Side-chain preferences of a nanobody designed against a dynein light chain

The target is a dynein light chain from Metakinetoplastina: MAGTVAVVKESAMSRELQQDCIDCAAYALHELGLHEQTAIAQFIKRELDSKYGSRFHCIVGRSFGSYVGHDGQYFVYFLIGDCAFLIWRTVDTFEERVFYVPVDDLAIGRLQ

The starting nanobody, numbered sequentially rather than by an antibody scheme, is: EVQLVESGGGTVQPGGSLRLSCEVSGTTSTILHMGWDRQAPGKQRELVATIRYNGSAEYADSVKGRFAISRDKDKNTVYLEMNNLKPEDTAVYYCDVWVYLRARGILVESWGQGTQVTVSS

Predicted complex (target, then binder):
Amino acid sequence: MAGTVAVVKESAMSRELQQDCIDCAAYALHELGLHEQTAIAQFIKRELDSKYGSRFHCIVGRSFGSYVGHDGQYFVYFLIGDCAFLIWRTVDTFEERVFYVPVDDLAIGRLQ
Amino acid sequence: EVQLVESGGGTVQPGGSLRLSCEVSGTTSTILHMGWDRQAPGKQRELVATIRYNGSAEYADSVKGRFAISRDKDKNTVYLEMNNLKPEDTAVYYCDVWVYLRARGILVESWGQGTQVTVSS
């Protein structure tokens, strides 16, 4: 996706997967014209599940708190414009670790 | 509201070929994704092939080099060409589409009734 500017806030993904997440989000926003944040999240999750296997999850919004468990290698948090994207994959074993995702007060406003 | 009609299944010998087609009708809404899944008896449903958002095809490892997915956007039809078929390919094959329902602001995934592919000696 040429010309898309994403600000990556935190990532534990490979470079290739991170870029695919960003490209997918940009495509949903700019090429498909999906207006609802849930439709954008659905599209991103289903695209990633389709290519990389199940258990991807996505939150799209301007400001949110989150507390999610992920496998330590499939997690990214980035902004495109004033839209924040949190994408992660859960484990399929009992050995999962819990990782926290901070609220991004730069997206809309601060939660203080 | 979205209707999917799969066709082209049947019984073939190992090494044979089949061409599946899926025709999507009942909507003028945007079709965001088209692909094929399959489910063999006693096994979980698995993705076989898909055309991604960027136009590229993705395949399950078990079918790479043997299967080819393609789409005719003018007809809202997706095809799966299956070559060098093996007994392990025996399954019900489902057309899988995602449609953006603008009035509801959601994506809906739809599957057809499936078409049986049987590969037997």

All structures and binding outcomes here are computational estimates, and none has been measured.

The first variant combines Y53R in CDR2 with G105K in CDR3, and our model estimates that the pair greatly diminishes binding. In the starting design, binder Tyr53 lies against target Cys24, Tyr27, Phe43 and Glu47 and hydrogen-bonds to Asp20, while binder Gly105 only grazes target Glu36, Thr38 and Ala39. The variant cannot be placed reliably on the target, so its contacts are unknown. A charged arginine plausibly suits the tyrosine's partly hydrophobic site poorly, but either edit could be responsible.

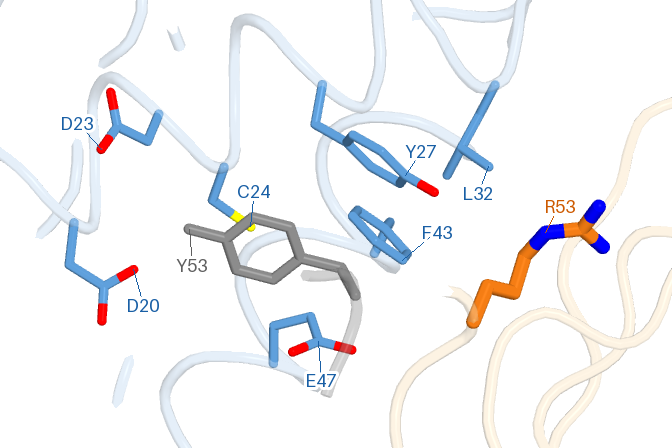
Y53R is overlaid on the earlier pose near target Cys24, Tyr27 and Phe43, with the old side chain gray, the new one orange and target residues blue. Dashes in these pictures mark polar contacts in a single prediction; the text follows the consensus of the predictions, so the two can differ.

As a variant of the starting design, E58N is predicted to be about as effective a binder. Binder Glu58 rests against target Lys51, whereas the shorter, neutral asparagine hydrogen-bonds to the backbone of target Ser50. Elsewhere, the bond from binder Tyr53 to target Asp20 disappears. A negative charge at position 58 appears dispensable, but the edit brings no gain and is not kept.

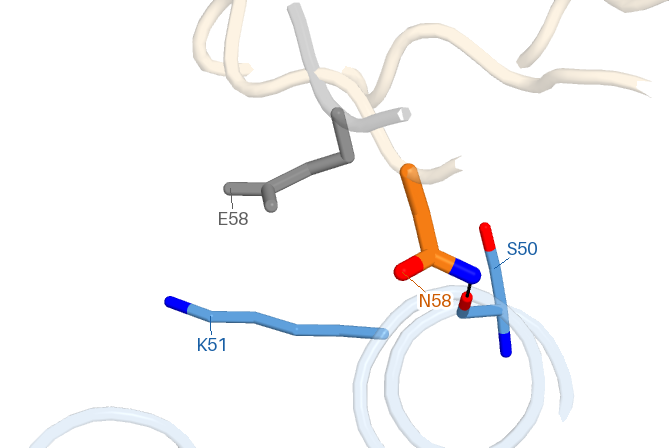
E58N is shown beside target Ser50 and Lys51.

Against the target, the Y53H variant is expected to perform worse than the starting design. Its binding geometry is uncertain, but histidine's smaller, more polar ring probably covers target Cys24, Tyr27 and Phe43 less well than tyrosine does.

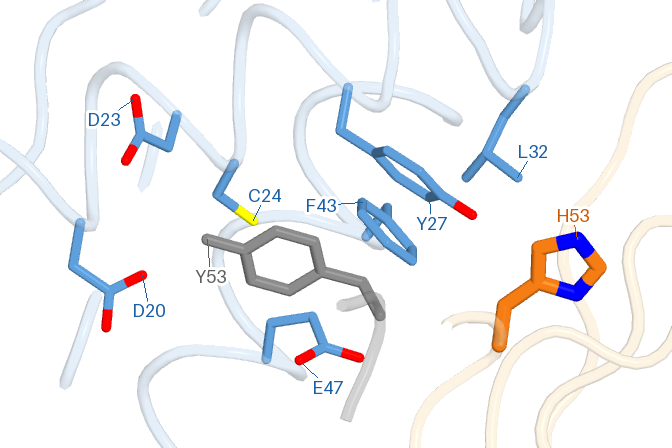
Y53H is overlaid on the earlier pose among target Asp20, Cys24, Tyr27 and Phe43.

Our model estimates that Y53N together with G105K sharply diminishes binding, and it finds no dependable bound arrangement. Asparagine can form hydrogen bonds but lacks the broad face that tyrosine presents to target Tyr27 and Phe43. Lysine, meanwhile, adds bulk and charge where the binder had a flexible glycine. The two effects cannot be separated here.

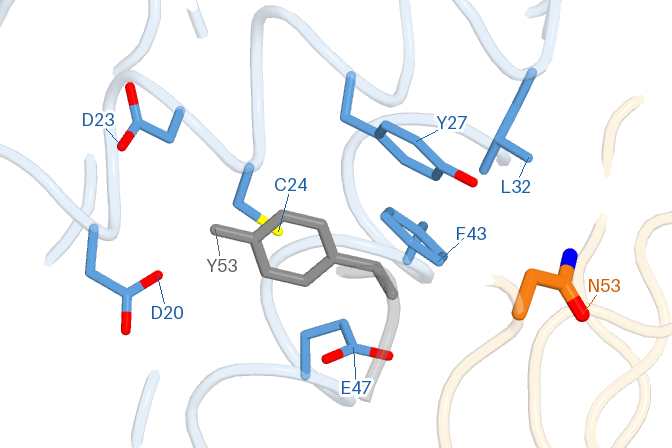
Y53N is superimposed on the earlier pose near target Asp20, Tyr27 and Phe43.

With Y100A and I106L in CDR3, the nanobody is predicted to be a weaker binder than the starting design. Binder Tyr100 originally contacts target Leu34 and hydrogen-bonds to Glu36, while binder Ile106 only brushes target Ala39 and Gln42. Loss of the tyrosine ring seems the likelier cause, although the edits come together and the new contacts are unresolved.

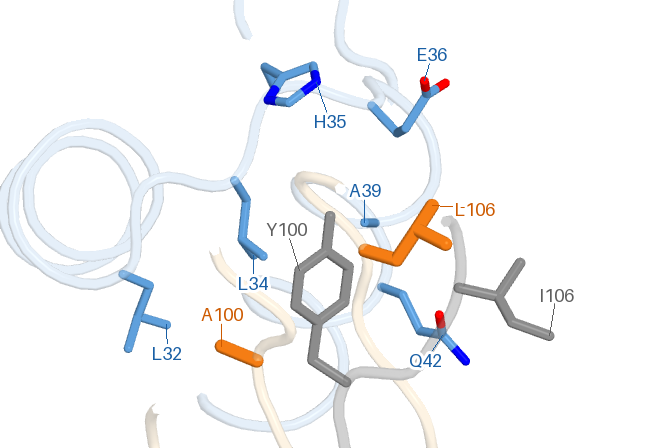
Y100A and I106L are shown with target Leu34, Glu36, Ala39 and Gln42.

The Y53F variant is computed to perform roughly on par with the starting design, which remains the best design so far. Without the hydroxyl, the hydrogen bond to target Asp20 is gone, yet the ring still meets target Cys24, Tyr27, Phe43 and Glu47 and also touches Asp23. This suggests that the ring supplies most of what the tyrosine contributes.

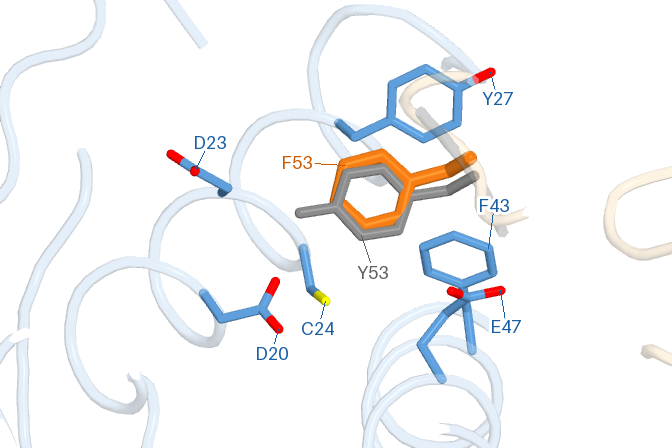
Y53F is shown among target Asp20, Asp23, Cys24, Tyr27, Phe43 and Glu47.

Our model estimates that Y100Q with L107R diminishes binding. Binder Leu107 sits against target Ala39, Gln42 and Phe43, with a backbone hydrogen bond to Gln42, and binder Tyr100 covers target Leu34. No trustworthy complex emerges for the variant. Both edits bring polar groups to largely nonpolar contacts, so either may account for the loss.

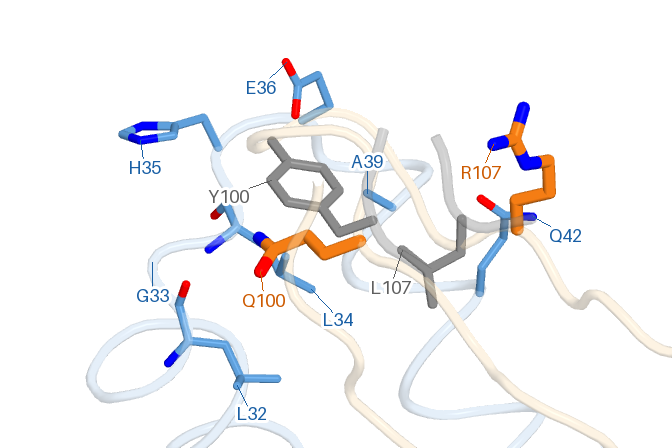
Y100Q and L107R are overlaid on the earlier pose near target Leu34, Glu36, Ala39 and Gln42.

On its own, Y53R is predicted to make a weaker binder than the starting design. Its position on the target is again uncertain, but the result fits a preference for a six-membered aromatic ring beside target Tyr27 and Phe43. The loss is smaller than when G105K accompanies it, which suggests that the lysine adds a cost in that pairing.

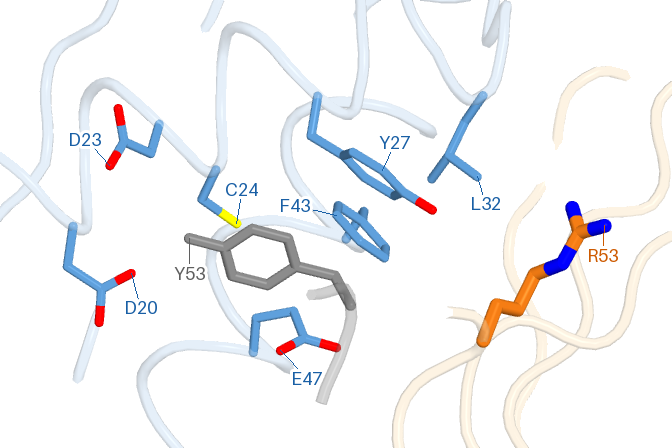
Y53R is superimposed on the earlier pose beside target Cys24, Tyr27, Phe43 and Glu47.

The variant carrying H33R in CDR1 and R52Q in CDR2 is expected to perform worse than the starting design. Before the edits, binder His33 hydrogen-bonds to target Glu47, and binder Arg52 forms salt bridges with target Asp20 and Glu47 while pressing against the like-charged Lys51. Moving the arginine to position 33 apparently does not replace this arrangement, though without a reliable structure the reason stays open.

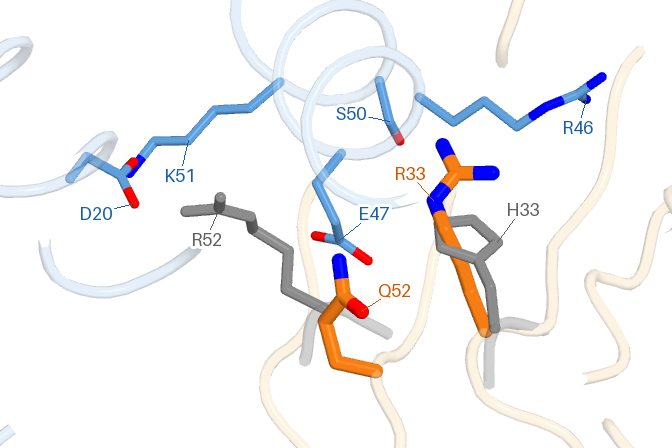
H33R and R52Q are overlaid on the earlier pose near target Asp20, Glu47 and Lys51.

Our model estimates that H33D with R52L boosts binding, and this variant becomes the best design so far. Binder Leu52 gives up the salt bridges and lies against target Ser50 and Lys51. Elsewhere, binder Trp98 gains a contact with target Gln42, and binder Arg102 hydrogen-bonds to the backbone of target Leu32. The binder's framework Leu47 leaves target Ser50, and its Tyr53 loses the bond to target Asp20.

Leucine may help by removing the repulsion with target Lys51 and fitting against that residue's hydrocarbon stem. Binder Asp33, however, trades a hydrogen bond for a negative charge close to target Glu47, so its contacts do not explain the gain. Neither edit can be credited alone, and both are carried forward.

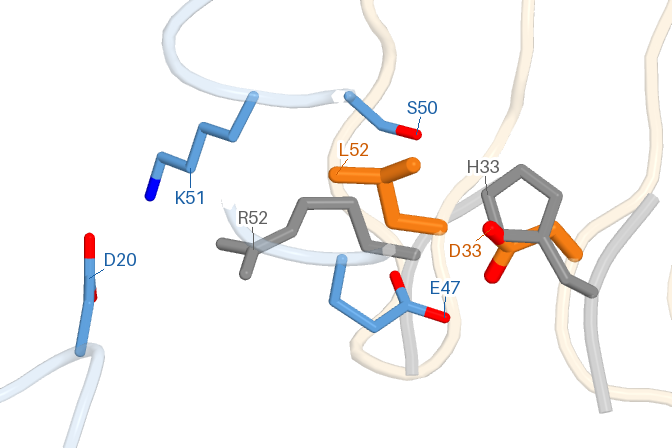
H33D and R52L are shown with target Asp20, Glu47, Ser50 and Lys51.

As a variant of this new design, Y100I is predicted to be a far weaker binder. Binder Tyr100 rests on Leu34 in a target loop, and with isoleucine the complex can no longer be modelled with confidence. Hydrophobicity alone seems insufficient. A need for the ring's reach and flat shape would also fit the earlier variants containing alanine or glutamine here.

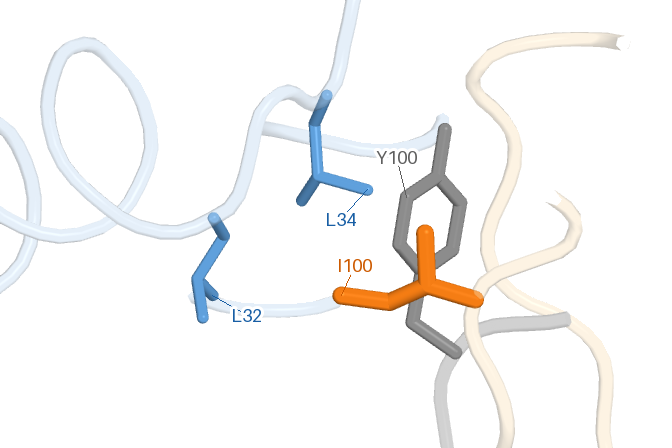
Y100I is shown beside target Leu32 and Leu34.

The variant pairing L52Y with L107H is computed to perform much worse than the best design so far. In that design, binder Leu52 meets target Ser50 and Lys51, and binder Leu107 touches target Ala39. The replacements cannot be located with any certainty. Tyrosine may be too bulky for the first site, or histidine too polar for the second.

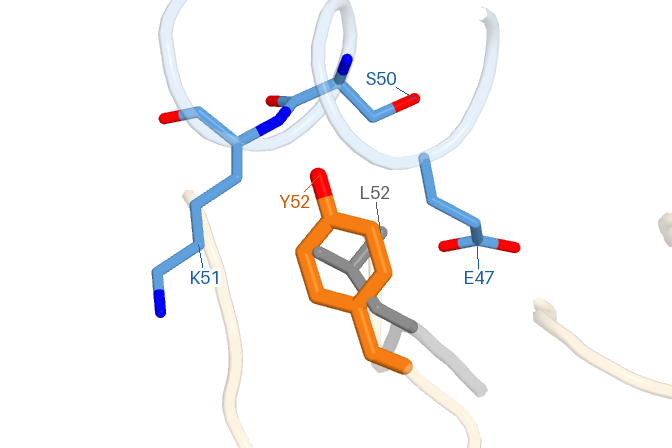
L52Y is overlaid on the earlier pose near target Glu47, Ser50 and Lys51.

Our model estimates that W98Y in CDR3 leaves binding essentially unchanged. Binder Trp98 spans target Gln42, Phe43, Arg46 and Glu47, whereas the smaller tyrosine keeps the Arg46 contact and hydrogen-bonds to Gln42. The new bond may offset the lost surface. Tryptophan is retained.

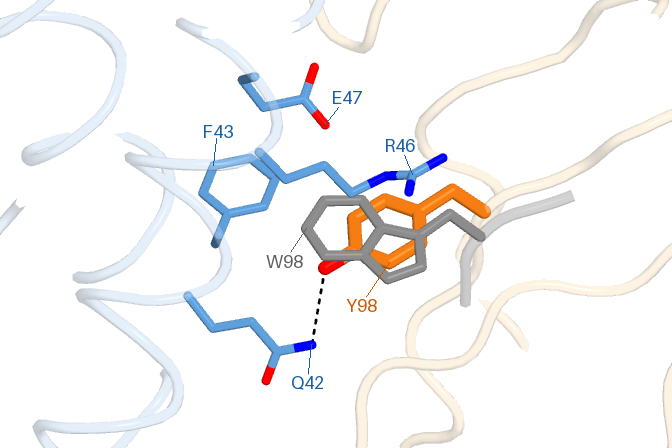
W98Y is shown with target Gln42, Phe43, Arg46 and Glu47.

Added to the best design so far, E109D is predicted to give a stronger binder, and it is carried forward. Both acids at this CDR3 position form a salt bridge with target Arg46, so the contacts alone do not explain the difference. The shorter aspartate may hold the same pairing with less conformational freedom to lose.

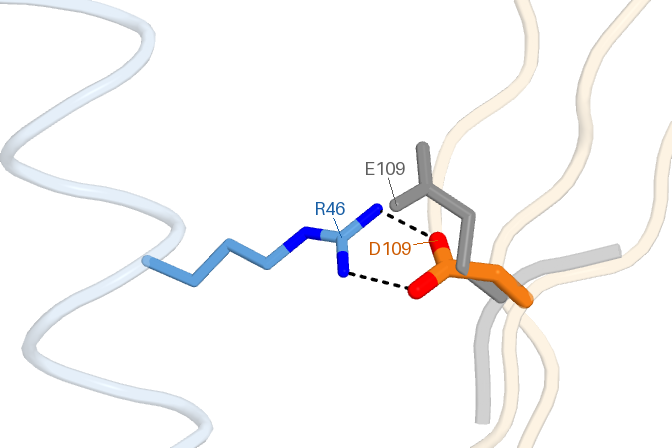
E109D is shown beside target Arg46.

Against the target, the L107F variant is expected to perform better than the design carrying E109D, and it too is kept. In that design, binder Leu107 contacts target Gln42 and Phe43, while phenylalanine reaches both of these and Ala39 as well. A larger nonpolar face probably covers this stretch of helix more fully, consistent with the predicted losses for pairs that put arginine or histidine here.

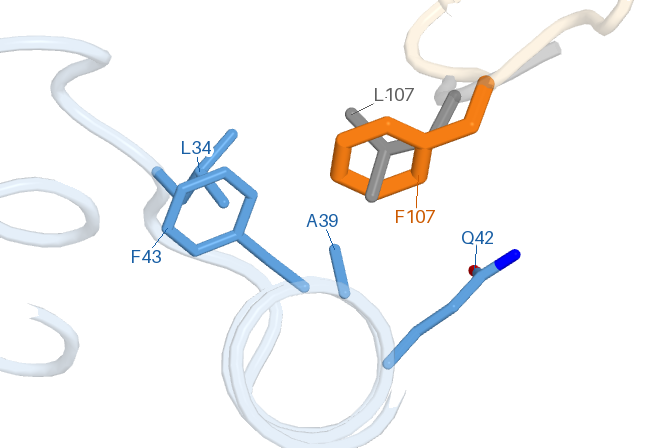
L107F is shown among target Leu34, Ala39, Gln42 and Phe43.

Our model estimates that Y53L with E58M greatly diminishes binding relative to the best design so far. Binder Leu53 still touches target Tyr27 and Phe43 but loses the tyrosine's contacts with Cys24 and Glu47. Binder Met58 lies against target Lys51, as the glutamate did. The reduced coverage points to position 53, although a cost from methionine cannot be excluded.

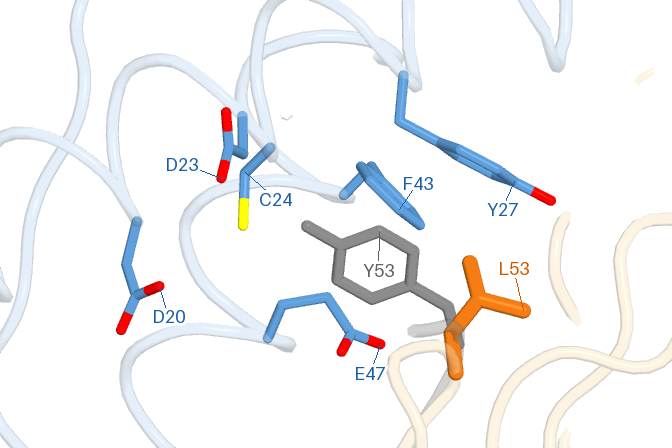
Y53L is shown with target Cys24, Tyr27, Phe43 and Glu47.

The best design overall carries H33D, R52L, L107F and E109D. It is predicted to bind far better than the starting nanobody, with moderate confidence in the modelled interface.

Its sequence is: EVQLVESGGGTVQPGGSLRLSCEVSGTTSTILDMGWDRQAPGKQRELVATILYNGSAEYADSVKGRFAISRDKDKNTVYLEMNNLKPEDTAVYYCDVWVYLRARGIFVDSWGQGTQVTVSS

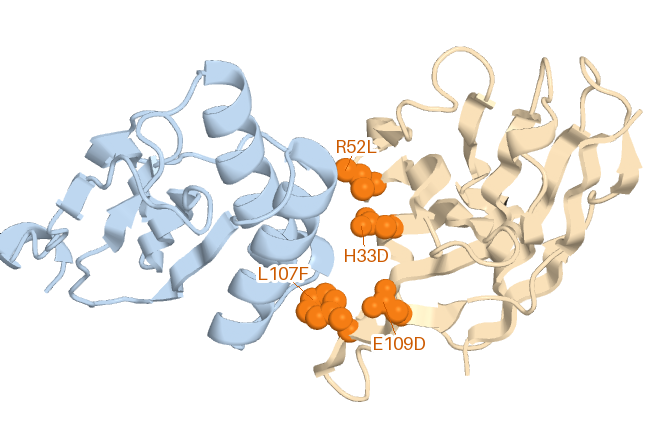
The final complex is shown with the target pale blue, the binder pale orange and the side chains changed by H33D, R52L, L107F and E109D as orange spheres.

The predictions favor a binder that surrounds target Phe43 and its neighbors with aromatic side chains. On the binder, this means tyrosine or phenylalanine at 53, tryptophan or tyrosine at 98, and phenylalanine at 107, with Tyr100 covering target Leu34. Binder Thr30, Leu32 and Arg102 also meet target Leu32, though their preferences are untested. Around this core, the predictions favor aspartate at 109 opposite target Arg46, and leucine at 52 against target Ser50 and Lys51 in combination with aspartate at 33. Position 58 accepts glutamate or asparagine.

The predictions disfavor histidine or arginine at binder position 53 and isoleucine at 100. On the weaker evidence of paired edits, they also argue against other nonaromatic residues at those two positions, arginine or histidine at 107, lysine at 105, tyrosine at 52, and arginine at 33 with glutamine at 52. Overall, keeping aromatic coverage of this surface appears to matter more than preserving every hydrogen bond or salt bridge.